Mutating a minibinder against an AMP-binding enzyme domain

The target is an AMP-binding enzyme C-terminal domain-containing protein from Bacillales.

Target sequence: MAKQDEDGYVYIVGRKKEMIITGGENVYPQEIEFWLSEHEAIEEAAVIGLPDDLWGEAVTAFIVAKGILEQDELKEYCRKKLASYKIPKHFIYLEELPKTEVGKINKKELAATGIKQLKIKS

The starting minibinder, 73 residues long: PPPSAAAEFIRRILSSPDPEEEVERYLRYLRRNYGVDVDNLEEVERYFREYGVDEETLALFREVYLRWRRRRQ

Co-folded model of the target and the binder:
Amino acid sequence: MAKQDEDGYVYIVGRKKEMIITGGENVYPQEIEFWLSEHEAIEEAAVIGLPDDLWGEAVTAFIVAKGILEQDELKEYCRKKLASYKIPKHFIYLEELPKTEVGKINKKELAATGIKQLKIKS
Amino acid sequence: PPPSAAAEFIRRILSSPDPEEEVERYLRYLRRNYGVDVDNLEEVERYFREYGVDEETLALFREVYLRWRRRRQ
């Protein structure tokens, strides 16, 4: 939930910065990212929500793999620890994750990439 | 009100069989992927607050964090 004061400053009261809402459920992307990062064949992972006609947002994972890593294997791995609604609907493989100027994962650039690759109408 | 999804995740880490080990792994992940200065408790807590983590959950995390920090010394 966000509030705005008189000088236009927006602050978030209890607001979650990069939460995903899928099928009405709240998802903390870093829970999924952390579990994915425990997989020996994953070098990096980032998770965002992308627009989806059925779910509102679809959980989408961007994966930098150390070798060949099938999507079905990743879904089964996720099922070991994640509730079904948290399991990514899409896995997008990249050679590297885009970073901001300060070295953080650039999720805005990831969203643009995902929308283009999945052909989501925007 | 129900805790945020981030708070639920943190409480699961804190409830693990070896919470100090799980906290260490998660903090290494945050440092590597999000640039969080994990040796700075204030910065870690600020990071969690941005994701809607409540003060009660932060207090629980802090106790495990401080035990983890003492073991590293």

The site centers on target Y28 and the helix carrying Q30, E33, F34 and W35, with neighboring strands and loops. All structures and binding outcomes here are computed, not measured. Each trial mutates the best design so far and is compared with it.

1. What does Y47I do to a binder tyrosine that lies against target Q30 and hydrogen-bonds to it? The variant ranks far lower and cannot be placed reliably on the target. Isoleucine lacks the reach and the hydroxyl that this contact probably needs.

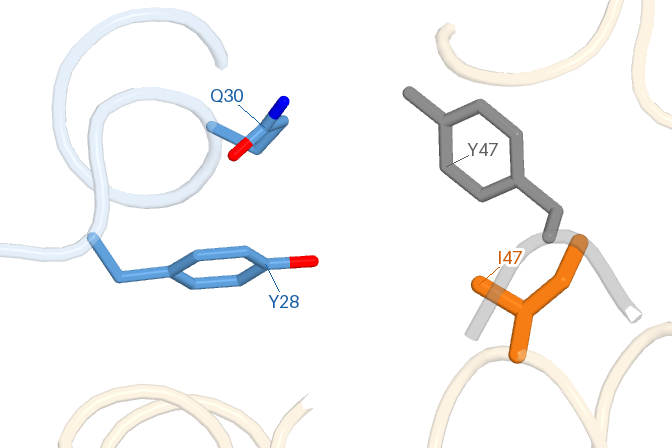
Y47I near target Y28 and Q30, with the old side chain gray, the new one orange and target residues blue. Each close-up shows one of several predicted models, with close polar atoms joined by dashes; only those that persist from model to model count as bonds in the text.

2. How does Y29D/L30Y fare, where binder Y29 hydrogen-bonds to target E33 and touches F34 and S37, while L30 grazes Q30? It comes out far behind in the prediction, with no dependable binding position. Aspartate may be repelled by E33, but either mutation could be responsible.

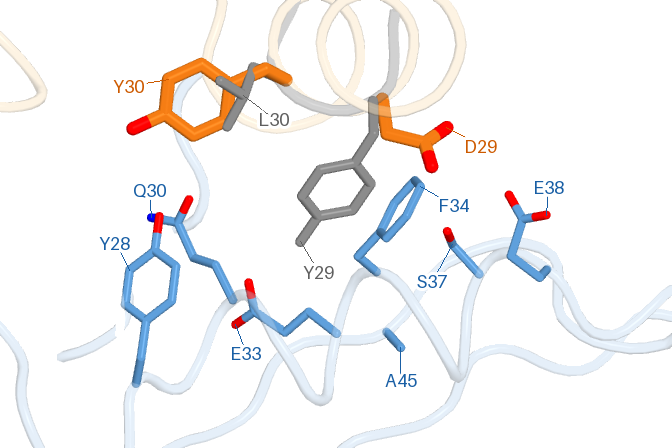
Y29D/L30Y, overlaid on the earlier design's pose, near target Q30, E33 and F34.

3. What happens with A6W, where the binder's alanine rests against target Y28? Predicted binding is far worse, and the arrangement of the complex is uncertain. There may be too little room here for tryptophan.

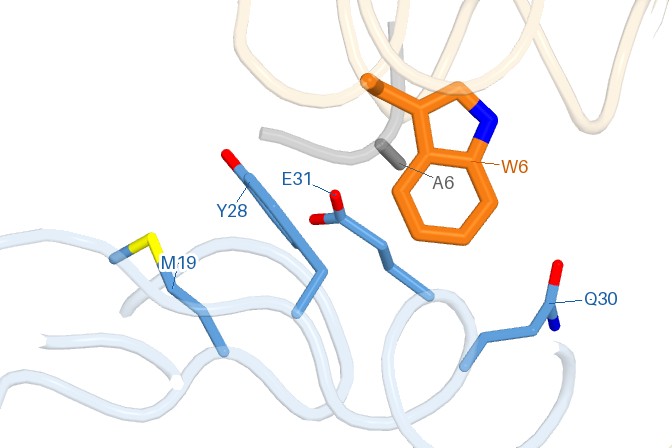
A6W beside target M19, Y28 and E31.

4. What about Y26R, replacing a binder tyrosine that hydrogen-bonds to target Y28 and leans on F34? By the model, this variant is far less likely to bind, and no reliable complex emerges. An aromatic ring probably suits these aromatic neighbors better than a flexible, charged chain.

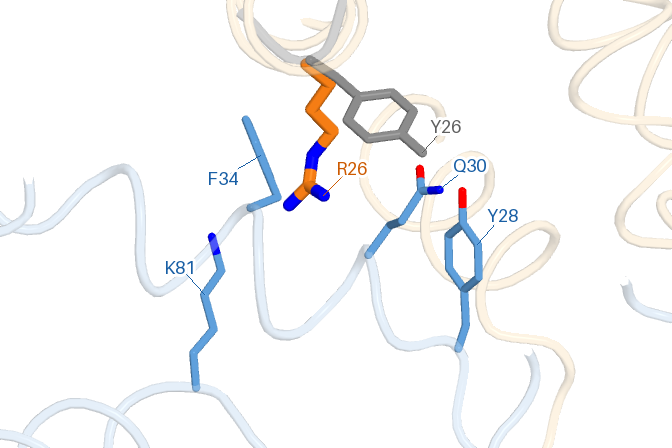
Y26R, overlaid on the earlier design's pose, near target Y28 and F34.

5. How does R32Y/N33H compare, given that binder R32 only brushes target E43, and N33 only brushes K104 and I105? It ranks lower. Y32 grazes target E44 and H33 sits against it, contacts that do not clearly explain the decline.

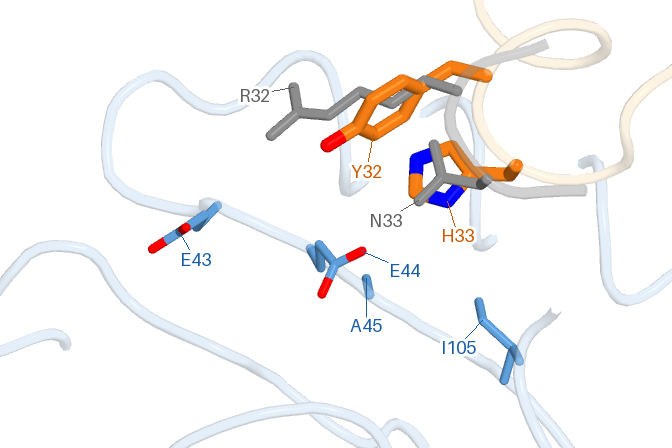
R32Y/N33H beside target E43, E44 and I105.

6. What follows from A5Q, at a binder alanine tucked against target N26, V27 and Y28? The design is predicted to bind worse. Q5 keeps N26 and hydrogen-bonds to target Y85 and K86, but leaves V27 and Y28. The new bonds apparently do not make up for a small residue's close fit.

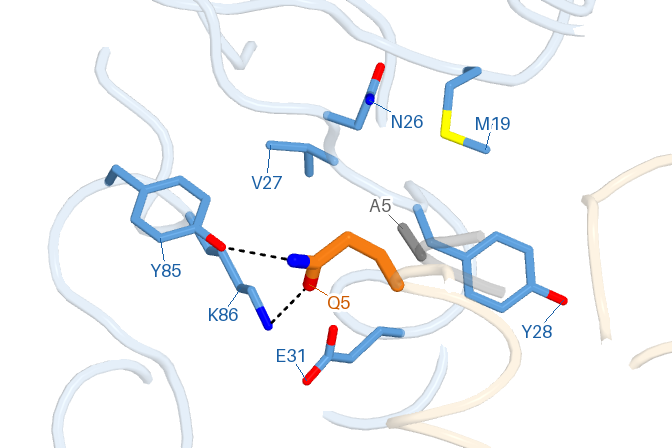
A5Q among target N26, Y28, Y85 and K86.

7. What does E22M/G35A change, when binder E22 skims target F34 and G35 has no lasting contact? The pair comes out ahead in the prediction and is carried forward. M22 lies against target F34 and W35, while A35 grazes V102 and K104. Binder F9 also gains W35, and N33 forms a backbone hydrogen bond with target I105. Methionine plausibly suits the aromatic patch better than glutamate, though neither mutation is tested alone.

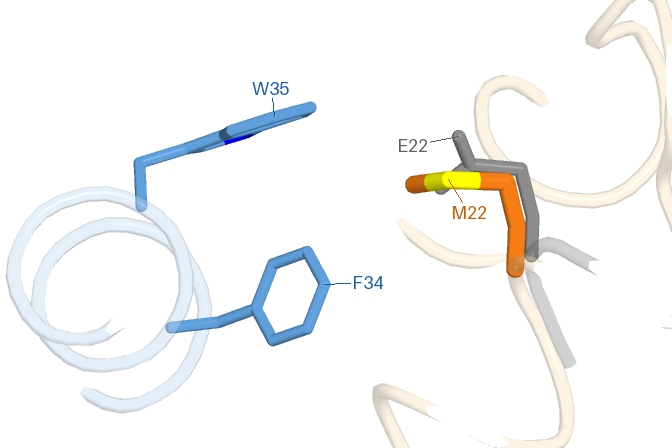
E22M beside target F34 and W35.

8. How does Y29L fare, replacing the binder tyrosine that hydrogen-bonds to target E33 and touches F34 and S37? It ranks far higher and joins the best design so far. L29 nestles against target Q30, E33 and F34, while binder N33 gains hydrogen bonds to E33 and the A45 backbone. Binder A5 trades target V27 for M19. The smaller leucine may let the helix settle, with N33 taking over the polar role.

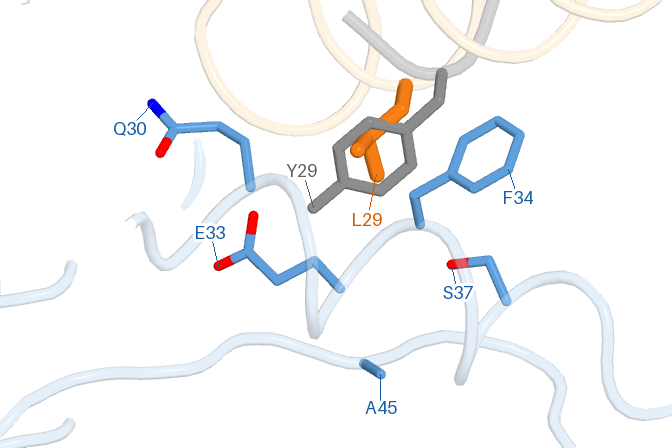
Y29L among target Q30, E33, F34 and A45.

9. What about L29I/Y51S, which changes that leucine and a binder tyrosine that touches target K17, M19 and Y28 and hydrogen-bonds to Q30? Predicted binding is worse. I29 keeps target E33 and F34 but loses Q30, and S51 merely grazes K16 and M19. Lost packing at either position could explain this.

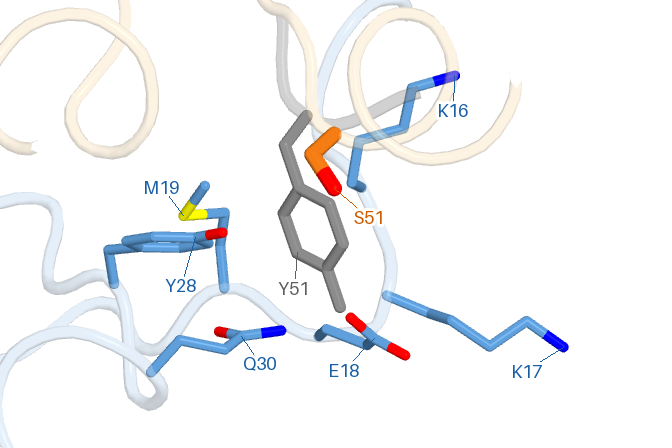
Y51S near target K17, M19, Y28 and Q30.

10. What does R12Y do, where the binder's arginine forms a salt bridge with target E31, touches W35 and hydrogen-bonds to the K81 backbone? The ranking is about the same, and R12 stays. Y12 retains only W35, while binder I13 gains target F34, so added packing may offset the lost polar contacts.

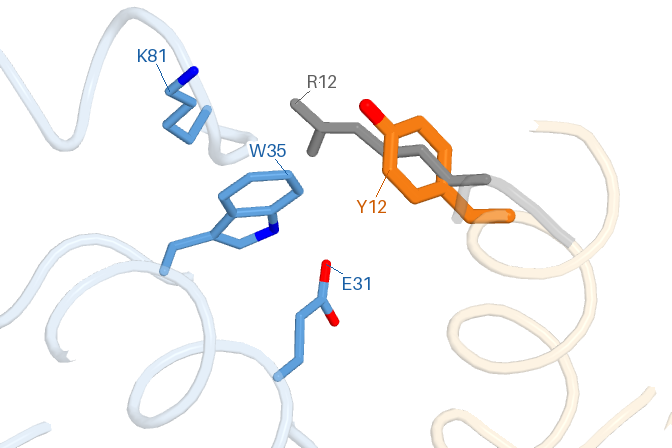
R12Y beside target E31, W35 and K81.

11. How does L29F compare, at the binder leucine lying against target Q30, E33 and F34? It comes out behind in the prediction. F29 keeps those neighbors and adds S37, but binder A5 loses target M19, and R12 loses W35 and K81. As with tyrosine here, a bulky ring may shift how the binder sits.

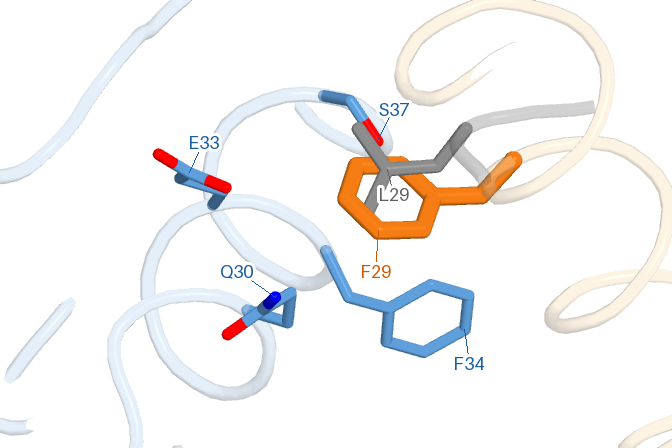
L29F among target Q30, E33, F34 and S37.

12. What happens with N33Y/Y34W? Binder N33 hydrogen-bonds to target E33 and the backbones of A45 and I105, while Y34 touches Q30 and bonds to E33 and K107. The variant ranks far lower. Y33 exchanges its E33 bond for one to target S37, and W34 gains I105 but loses Q30 and the K107 bond. Binder R12 and L29 also lose contacts, suggesting that the larger rings disturb the wider fit.

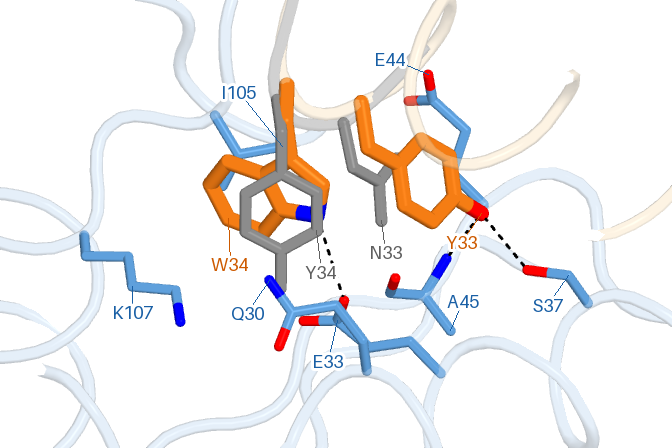
N33Y/Y34W among target E33, S37, I105 and K107.

13. What does L29D/N33H do to the binder's leucine contacts with target Q30, E33 and F34, and its asparagine bonds to E33, A45 and I105? By the model, binding becomes far less likely, with no trustworthy placement. Aspartate near E33 is again a suspect, but again it is not the only change.

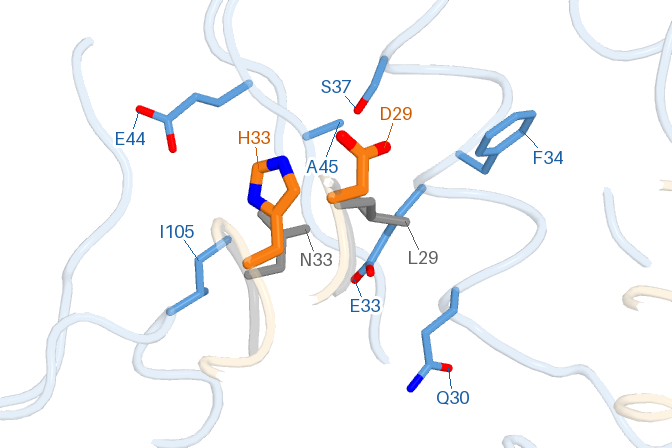
L29D/N33H, overlaid on the earlier design's pose, near target E33, F34 and A45.

14. How does N33Y fare alone, replacing the binder asparagine bonded to target E33, A45 and I105? It is predicted to bind worse. Y33 touches target E44 and keeps the I105 backbone bond, but the bonds to E33 and A45 disappear. Asparagine's compact amide seems better matched to these polar partners.

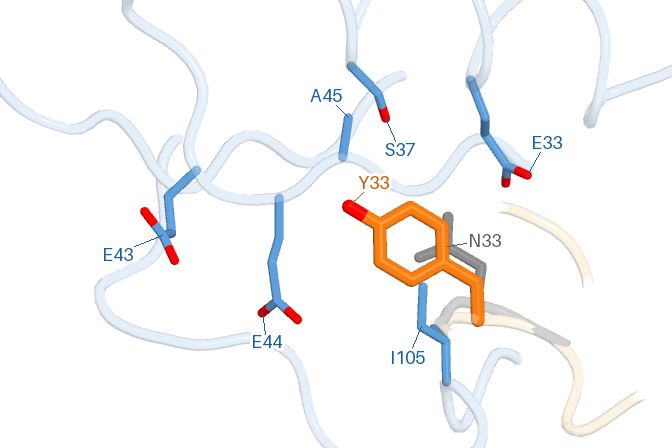
N33Y near target E33, E44, A45 and I105.

15. What about M22W, where the binder's methionine spans target F34 and W35? The prediction is roughly level, so M22 stays. W22 touches only W35, binder I13 picks up F34, and Y51 loses target M19. Either nonpolar side chain appears acceptable, perhaps because the aromatic patch remains covered.

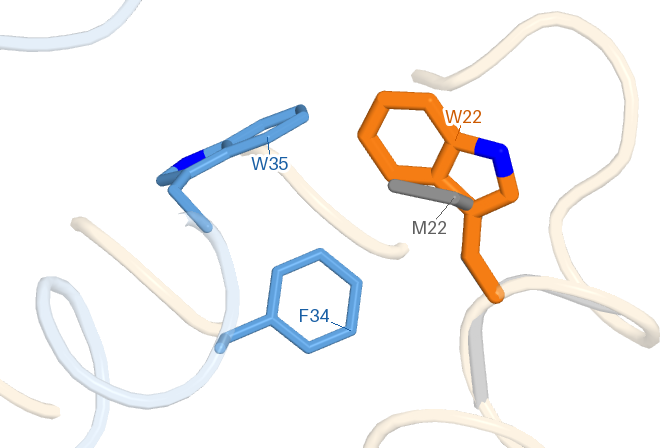
M22W beside target F34 and W35.

16. What follows from R25L/Y26R, when both binder residues touch target F34, R25 forms a salt bridge with E38, and Y26 lies against and bonds to Y28? It falls far behind in the prediction. L25 touches F34 and E38 without the salt bridge. R26 keeps F34 and hydrogen-bonds to target Y28 and Q30, but no longer packs against Y28. Since Y26R alone ranks far lower on the starting design, losing that ring probably contributes.

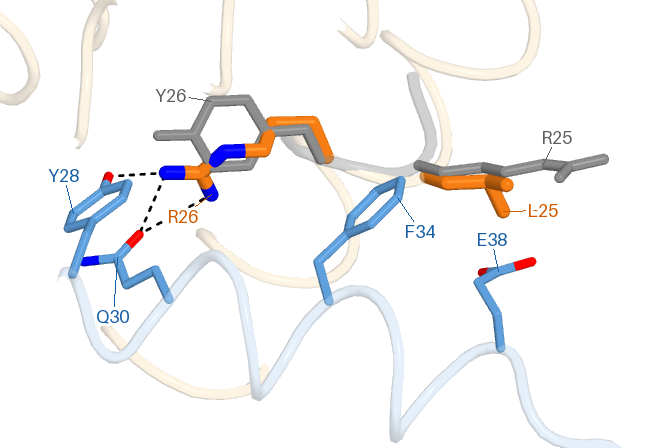
R25L/Y26R among target Y28, Q30, F34 and E38.

The best design overall carries E22M/Y29L/G35A. It ranks far above the start, and its interface is predicted with confidence.

Final sequence: PPPSAAAEFIRRILSSPDPEEMVERYLRLLRRNYAVDVDNLEEVERYFREYGVDEETLALFREVYLRWRRRRQ

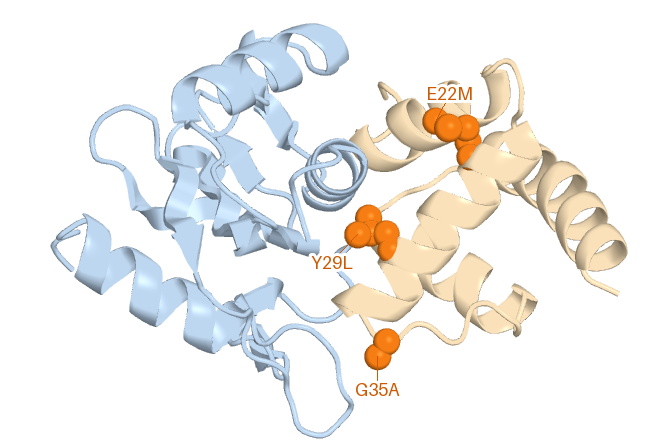
The final complex, with the target pale blue, the binder pale orange and the E22M/Y29L/G35A side chains as orange spheres.

The predictions favor nonpolar cover for target Y28, F34 and W35, supplied by binder F9, Y26 and methionine or tryptophan at 22, with small alanines at 5 and 6. At binder position 29 they favor leucine, which gives the clearest single gain and outranks both aromatic residues tried.

Around this core, they favor well-placed polar groups: binder N33 for target E33 and the A45 backbone, Y34 for E33 and K107, and Y47 and Y51 for Q30. Binder R12, R25 and E50 form salt bridges with target E31, E38 and K17 respectively, although tyrosine serves about as well at 12.

The changes to avoid in the binder are added bulk at 5, 6, 29 or 33, arginine at 26 and isoleucine at 47. Aspartate at 29, tryptophan at 34 and serine at 51 also look unfavorable in the predictions, though each appears only alongside another mutation.